Fitting a minibinder to a helix-and-loop surface of a Treponema methyltransferase

A surface made of small nonpolar side chains interspersed with polar ones poses an awkward chemical problem. A partner must cover the nonpolar groups closely enough to displace water, without stranding the hydrogen-bonding groups beside them. The methylated-DNA--[protein]-cysteine S-methyltransferase from Treponema presented such a site, where helices bearing alanine, cysteine, glutamine and aromatic residues lay next to a proline-containing loop.

The target sequence, possibly a single domain of the protein, was: MSVHQGGIRFPLLYLEMETPLGRMCIAERAHTIVYVWLHRVGPRGSPVSGVCAQHVCPGKTALLRETQSQIHAYFCGALREFSVPVTAEGTPFMQRVWGATRNIAYGTTKSYAQLSQDIGCPRAARAVGQALHRNPLLLLIPCHRVISARASIGDFAYGSALKHFLLQQEAAVCACE

The starting design, a 63-residue minibinder, was: RRERYKKKIKRISKELYRLIGLKVYSKKYIDEVIRQGSDEAIRRFLRMLERLVEYFKEEAEEQ

Backbone model:
Amino acid sequence: MSVHQGGIRFPLLYLEMETPLGRMCIAERAHTIVYVWLHRVGPRGSPVSGVCAQHVCPGKTALLRETQSQIHAYFCGALREFSVPVTAEGTPFMQRVWGATRNIAYGTTKSYAQLSQDIGCPRAARAVGQALHRNPLLLLIPCHRVISARASIGDFAYGSALKHFLLQQEAAVCACE
Amino acid sequence: RRERYKKKIKRISKELYRLIGLKVYSKKYIDEVIRQGSDEAIRRFLRMLERLVEYFKEEAEEQ
């Protein structure tokens, strides 16, 4: 493992779990969750594609187990907000996008344009989309809740099918209230 | 009692698979939910699945 920012070397500790979206990986470093990704999405499309060449170890930390528990509860309809500590590294712009995305309430959505307005960059909707594409923390940063106005009119490509499923699952839970 | 919920959940998950073409709730996953959950948690999961099927059925009919 190359030297991390701050000069402290922490291994990337990971845990795999089965979910309705397939096999999901959760990674911790320095006592925060740093990555959540789908195993089958592939390392080239994954925010962690380079991590597999690093110090990567299976872990059974309290944080990884709590995160696993929260993801399980999310898919069972019992959890609406994640509360585990996270660190998502990126540019100041990416940090603002991801921060605003975390504020989108369960069962609701925002457009890319609305999100760009929220962060004070009203003409940056395309750049917002690029930042969301690089989301390192699937579910924990709920990028599936950011949609275009046209996305609701029936784009069901393979990736869009999982996004549509997540949105409908959240809607189903809200309707049970 | 739990066996009746288990049978219903598995039937509904098969219908969901038929509707969307994705096996989002595998047998393995359902078995785990039933093993870990209280009776109330299992009933809540079942209600969620029923609503999910309703949504996708309505979507298919609007074509």
């Amino acid at each position: 493992m190359s030297v991390h920012q701050g000069g402290i070397r922490f291994p990337l500790l990971y845990l795999e779990m089965e979910t309705p979206l397939g096999r999901m990986c959760i990674a911790e470093r320095a006592h925060t969750i740093v990555y959540v990704w789908l195993h089958r999405v592939g390392p080239r499309g994954s925010p962690v594609s380079g991590v597999c060449a690093q110090h990567v170890c299976p872990g059974k930390t309290a944080l990884l187990r709590e995160t696993q528990s929260q993801i399980h509860a999310y898919f069972c309809g019992a959890l609406r907000e994640f509360s585990v500590p996270v660190t998502a590294e990126g540019t100041p712009f990416m940090q603002r996008v991801w921060g605003a995305t975390r504020n989108i309430a369960y069962g609701t959505t925002k457009s890319y344009a609305q999100l760009s307005q929220d962060i004070g960059c009203p003409r940056a909707a395309r750049a917002v989309g690029q930042a969301l594409h690089r989301n390192p923390l699937l579910l924990l940063i709920p990028c599936h809740r950011v949609i275009s106005a046209r996305a609701s009119i029936g784009d069901f490509a393979y990736g869009s099918a999982l996004k549509h499923f997540l949105l409908q699952q959240e809607a189903a839970v809200c309707a049970c209230e | 009692r739990r066996e009746r919920y288990k049978k219903k959940i598995k039937r509904i998950s098969k219908e969901l698979y038929r509707l969307i073409g994705l096996k989002v709730y595998s047998k393995k996953y359902i078995d785990e939910v039933i093993r870990q959950g209280s009776d109330e948690a299992i009933r809540r999961f079942l209600r969620m699945l029923e609503r999910l099927v309703e949504y996708f059925k309505e979507e298919a009919e609007e074509q």

All structures and effects described here were predicted by a model, and none was tested by experiment.

In the starting complex, the binder's third helix lay along the target helix running through His164, Gln168, Gln169 and Ala172. Its second helix reached target Pro20, His72 and Cys76, and the loop before that helix met target Ala161, Pro20 and Phe165. In each round, a script mutated the current lead of the binder, and the variant was compared with that lead.

Round 1. With p.Met48Glu + p.Leu52Asn, predicted affinity fell steeply. In the binder's third helix, Met48 had rested against target Gln169 and Val173, and Leu52 against Gln168, Gln169 and Ala172. The variant could not be placed on the target with confidence, so its contacts were unknown. Burying a carboxylate and an amide in place of nonpolar groups would probably carry a heavy cost in lost hydration, although the effects of the two mutations could not be separated. The starting design remained the lead.

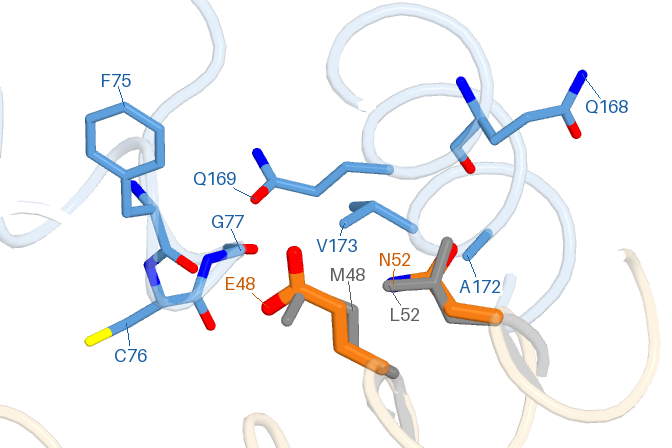
The p.Met48Glu + p.Leu52Asn variant is laid onto the earlier design's pose near target Gln168, Gln169, Ala172 and Val173, with old side chains gray, new ones orange and target residues blue. Only one of the repeated predictions is pictured each time, with dashes for its possible hydrogen bonds; the text follows the consensus of the predictions, so the two can differ.

Round 2. The pair p.Tyr29Trp + p.Leu52Ile was favored by the calculation and became the current lead. Tyr29, in the binder's second helix, had touched target Thr19 and Pro20. Tryptophan gave up Thr19 but stretched from Pro20 to His72, Phe75 and Cys76. Binder Ile52 kept target Gln169 and exchanged Gln168 and Ala172 for Phe165. Elsewhere, binder Leu22 reached target Leu162, binder Glu32 met target His72, and binder Tyr55 formed a hydrogen bond to target His164, while binder Tyr25 lost its bond to target Gln169. A broad indole bridging loop and helix offered a plausible explanation, but neither mutation was tested alone.

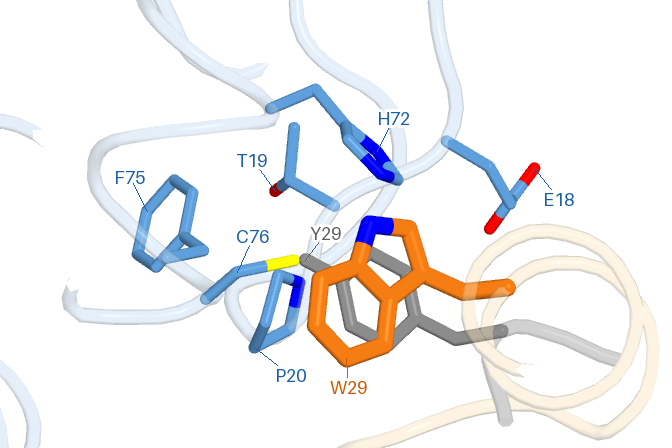
The p.Tyr29Trp mutation is shown with target Thr19, Pro20, His72, Phe75 and Cys76.

Round 3. By the model, p.Met48Ala made the design less likely to bind, and it was dropped. Alanine still touched target Val173 and met Ala172, but it lost Gln169. New contacts from binder Leu22 to target Phe165 and from binder Ile52 to target Ala172 did not compensate. A methyl group presumably left unfilled much of the space that methionine had occupied.

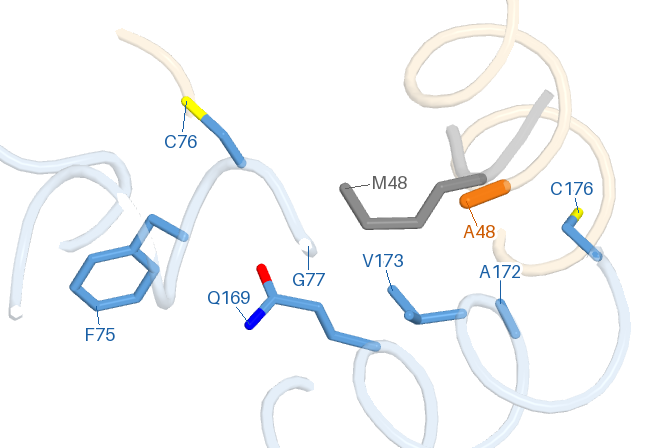
The p.Met48Ala mutation is shown with target Gln169, Ala172 and Val173.

Round 4. The combination p.Ile52Leu + p.Phe56His was strongly disfavored by the calculation and was discarded. Binder Leu52 kept target Phe165 and traded Gln169 for Gln168 and Ala172. One turn along the helix, Phe56 had covered target His164 and Gln168, whereas histidine retained only Gln168. Binder Tyr55 also lost its hold on target His164, and binder Glu32 left target His72, although binder Tyr25 and Trp29 gained hydrogen bonds. The smaller, more polar ring may have covered the target helix poorly, but the return to leucine could also have contributed.

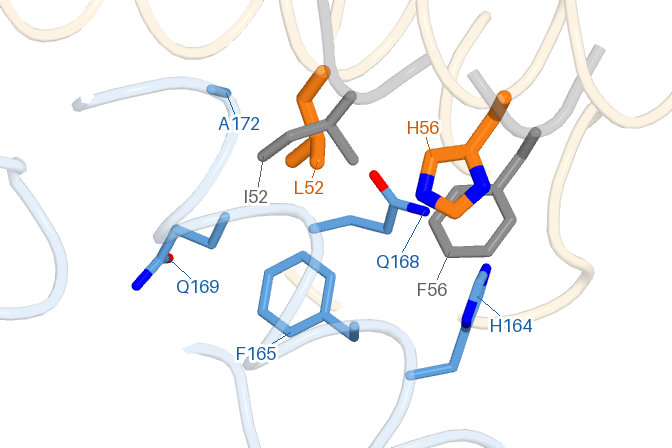
The p.Ile52Leu + p.Phe56His mutations are shown with target His164, Phe165, Gln168, Gln169 and Ala172.

Round 5. Predicted affinity dropped sharply with p.Tyr25Ile, so the lead was unchanged. From the binder's loop, Tyr25 had lain against target Pro20 and Phe165, while isoleucine made no lasting contact with the target. Binder Glu59 also lost its hydrogen bond to target His164, though binder Phe56 gained Phe165. Aromatic faces pair well with proline and with other aromatic rings, and a short, branched side chain apparently could not reproduce that fit.

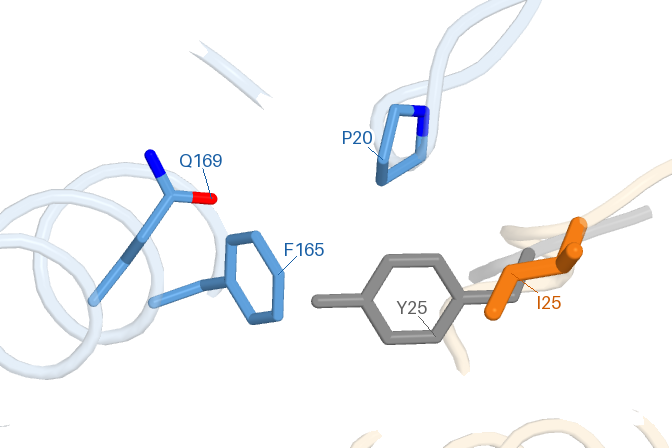
The p.Tyr25Ile mutation is shown with target Pro20, Phe165 and Gln169.

Round 6. With p.Phe45Tyr, predicted affinity rose, and the variant took over as the current lead. Both rings, in the binder's third helix, lay against target Cys76, and the added hydroxyl showed no hydrogen bond to the target. The differences appeared elsewhere: binder Tyr25 formed a backbone-to-backbone hydrogen bond with target Pro20, binder Ser26 bonded to target Glu18, and binder Trp29 reached target Thr19. Binder Tyr55 parted from target His164. A small shift toward the target's loop may have been responsible, but the local contact did not explain the gain.

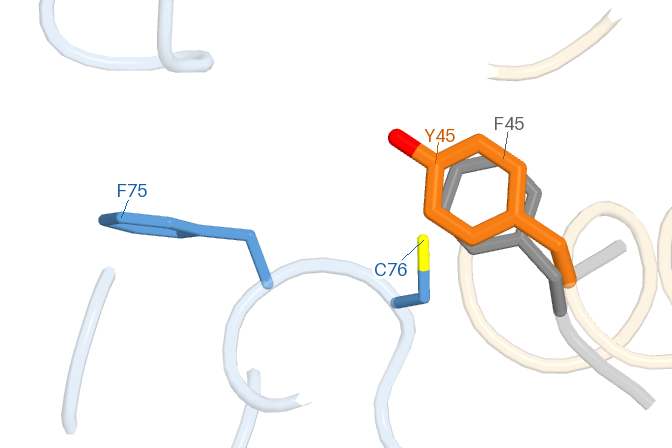
The p.Phe45Tyr mutation is shown with target Phe75 and Cys76.

Round 7. The calculation disfavored p.Tyr45Leu, and tyrosine stayed. Leucine still touched target Cys76, but binder Trp29 lost target His72 and Phe75, and binder Val24 lost target Pro20. The ring at binder position 45 therefore seemed to help hold other side chains in place, a role that its direct contact alone would not have revealed.

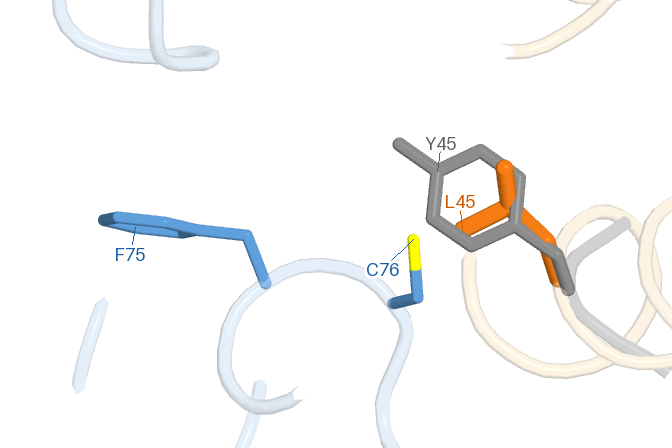
The p.Tyr45Leu mutation is shown with target Phe75 and Cys76.

Round 8. The mutation p.Val24Ala left predicted affinity about the same and was not adopted. In the binder's loop, alanine touched target Pro20 as valine had, suggesting that a small nonpolar group sufficed. The backbone hydrogen bond between binder Tyr25 and target Pro20 disappeared without evident cost.

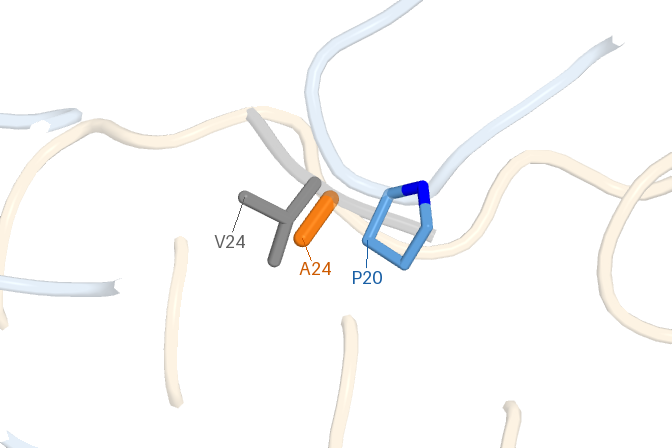
The p.Val24Ala mutation is shown with target Pro20.

Round 9. The variant carrying p.Ile20Phe was far less likely to bind, by the model, and was set aside. Ile20, in the binder's first helix, had only grazed target Ala161, and phenylalanine found no stable partner on the target. Nearby, binder Leu22 lost target Leu162. These modest changes hardly accounted for so large a penalty, though the bulky ring may have disturbed the binder's own packing next to its loop.

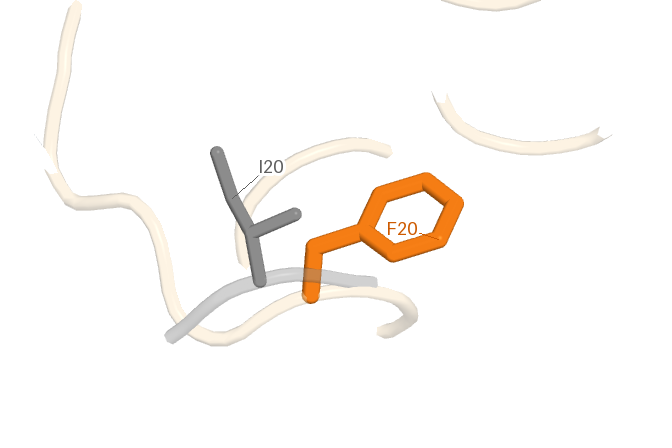
The p.Ile20Phe mutation is shown, with no target residue close enough to be drawn.

Round 10. A large fall in predicted affinity followed p.Met48Phe, and methionine was retained. In the current lead, binder Met48 touched target Cys76, Gln169 and Val173. Phenylalanine kept these and added Gly77 and Ala172, and binder Glu59 came to rest against target His164. However, the hydrogen bonds from binder Tyr25 and Ser26 to target Pro20 and Glu18 were lost, and binder Arg51 left target Ala172. The large, rigid ring probably crowded the site, gaining local contact at the expense of the overall fit.

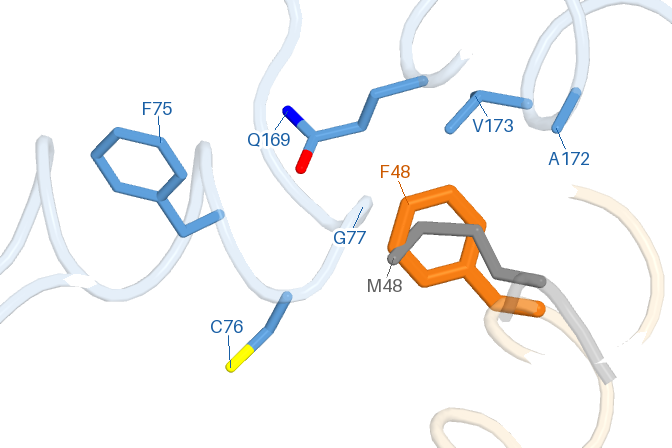
The p.Met48Phe mutation is shown with target Cys76, Gly77, Gln169, Ala172 and Val173.

Round 11. The mutation p.Lys28Tyr was disfavored by the calculation and was not kept. In the binder's second helix, either side chain lay against target Glu18, but with tyrosine the hydrogen bond from binder Ser26 to that glutamate vanished. Binder Tyr55 gained a bond to the backbone of target Ala171, and binder Glu59 packed against target His164, without offsetting the loss. Lysine's positive charge plausibly suited the acidic neighbor better than a neutral ring did.

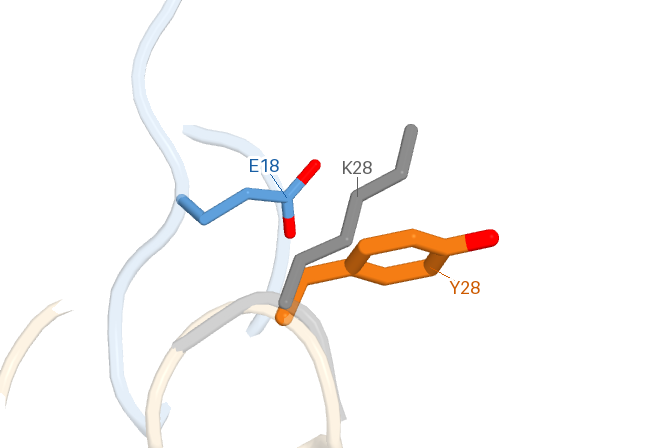
The p.Lys28Tyr mutation is shown with target Glu18.

Round 12. By the model, p.Tyr55Leu made the design more likely to bind, and it became the current lead. In the binder's third helix, leucine covered target Gln168, Ala171 and Ala172, just as tyrosine had, so the contacts did not explain the improvement. One possibility was that a compact aliphatic group sat more comfortably on the alanine methyls. Leucine also has the higher helix propensity.

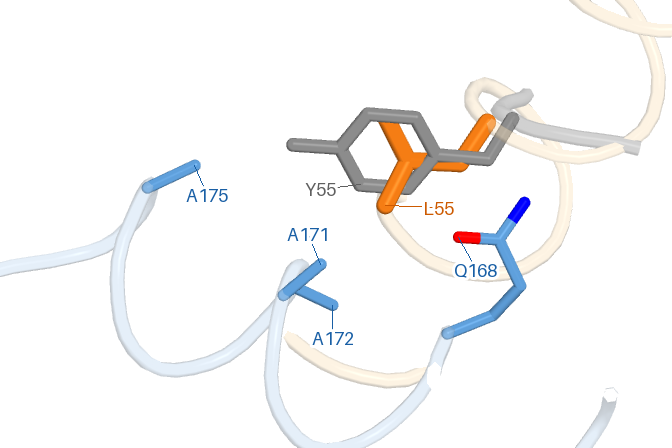
The p.Tyr55Leu mutation is shown with target Gln168, Ala171, Ala172 and Ala175.

Round 13. The calculation was indifferent to p.Lys8Glu + p.Met48His, and the lead stood. Position 8, in the binder's first helix, had no persistent target contact with either charge. Binder His48 kept target Val173 but moved from Cys76 and Gln169 to Gly77 and Cys176. Binder Ile52 gained target Ala172, while the backbone bond from binder Tyr25 to target Pro20 lapsed. Imidazole, smaller than a phenyl ring, seemed to find an alternative fit, although opposing effects of the two mutations could not be excluded.

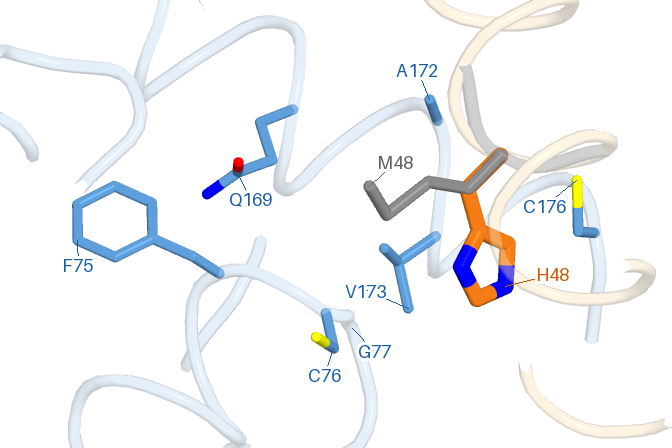
The p.Met48His mutation is shown with target Cys76, Gly77, Gln169, Val173 and Cys176.

Round 14. Predicted affinity was essentially unchanged by p.Arg51Lys, and arginine stayed. In the binder's third helix, Arg51 had rested on target Ala172 and Ala175. Lysine kept both and added Cys176, while the backbone bond from binder Tyr25 to target Pro20 was again absent. Both residues offer a hydrocarbon stem with a charged tip, which probably made them interchangeable over these small side chains.

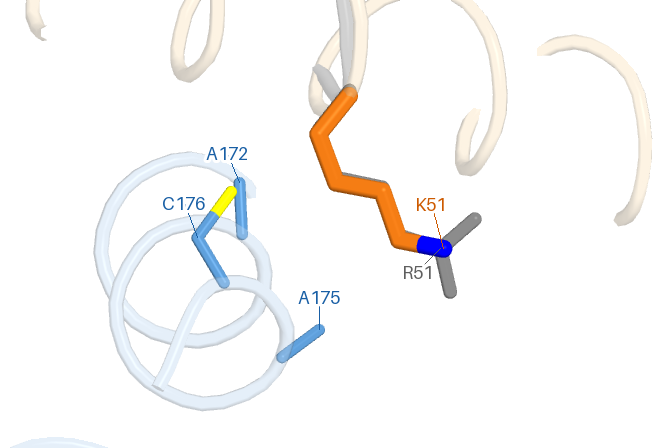
The p.Arg51Lys mutation is shown with target Ala172, Ala175 and Cys176.

Round 15. With p.Ile20Gly, the design was about as likely to bind as before, by the model, and the lead was retained. Binder Ile20 had no consistent target contact in the current lead, and glycine only brushed target Ala161. Together with round 9, this suggested that the side chain added little to the interface, but that the position had little room for a bulky ring.

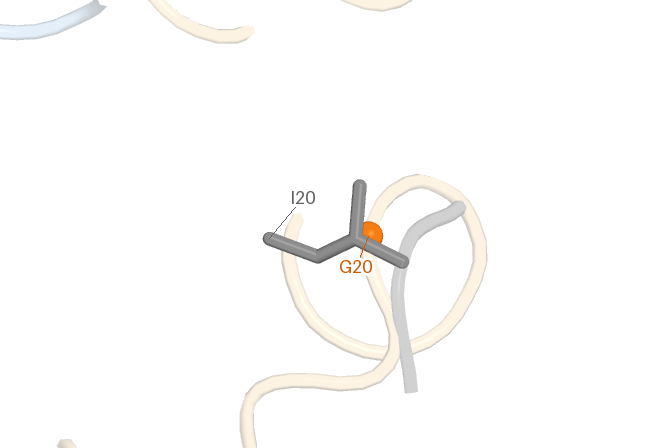
The p.Ile20Gly mutation is shown, with no target residue close enough to be drawn.

Round 16. Predicted affinity fell with p.Leu55Val, which was not carried forward. Binder Val55 kept target Gln168 but lost Ala171 and Ala172. Valine was probably too short to span the patch that both leucine and tyrosine had covered, and its branching near the backbone is also less suited to a helix.

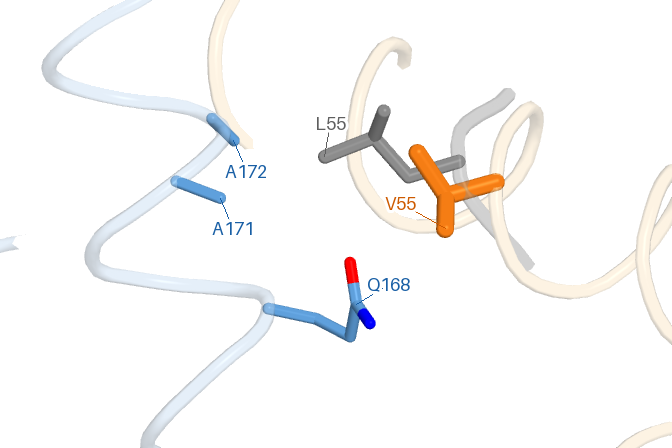
The p.Leu55Val mutation is shown with target Gln168, Ala171 and Ala172.

The best design overall was the lead from round 12, carrying p.Tyr29Trp + p.Phe45Tyr + p.Leu52Ile + p.Tyr55Leu. The calculation favored it by a wide margin over the starting design and modelled its interface with confidence.

Its sequence was: RRERYKKKIKRISKELYRLIGLKVYSKKWIDEVIRQGSDEAIRRYLRMLERIVELFKEEAEEQ

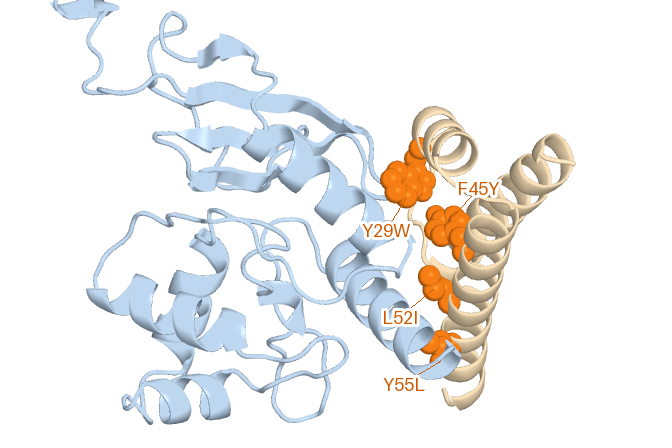
The whole final complex is shown with the target pale blue, the binder pale orange and the side chains that differ from the start as orange spheres.

Around target Pro20 and Cys76, the predictions favored aromatic side chains. Binder Tyr25 covered target Pro20 and Phe165, and tyrosine at binder position 45 was preferred to phenylalanine or leucine beside target Cys76. Binder Trp29 linked the target's loop to His72, Phe75 and Cys76, though its benefit was seen only together with Ile52. Near target Glu18, the favored arrangement was binder Lys28 with a hydrogen bond from binder Ser26.

Along the target helix from His164 to Ala175, the predictions favored mostly nonpolar side chains of matched size. These were a flexible methionine at binder position 48, with histidine apparently tolerated, and leucine at 55 over the target's alanines. Binder Ile52 and Phe56 completed this face, though neither was varied alone, and binder Glu59 bonded to target His164. Binder position 24 accepted valine or alanine, and 51 accepted arginine or lysine.

The predictions argued against shortening binder positions 48 and 55 to alanine and valine respectively, placing phenylalanine at 20 or 48, and replacing the rings at 25 and 45 with aliphatic groups. They also disfavored tyrosine at 28 and the paired polar substitutions at 48 and 52. Added contact at a single position was not enough when the rest of the modelled interface loosened to accommodate it.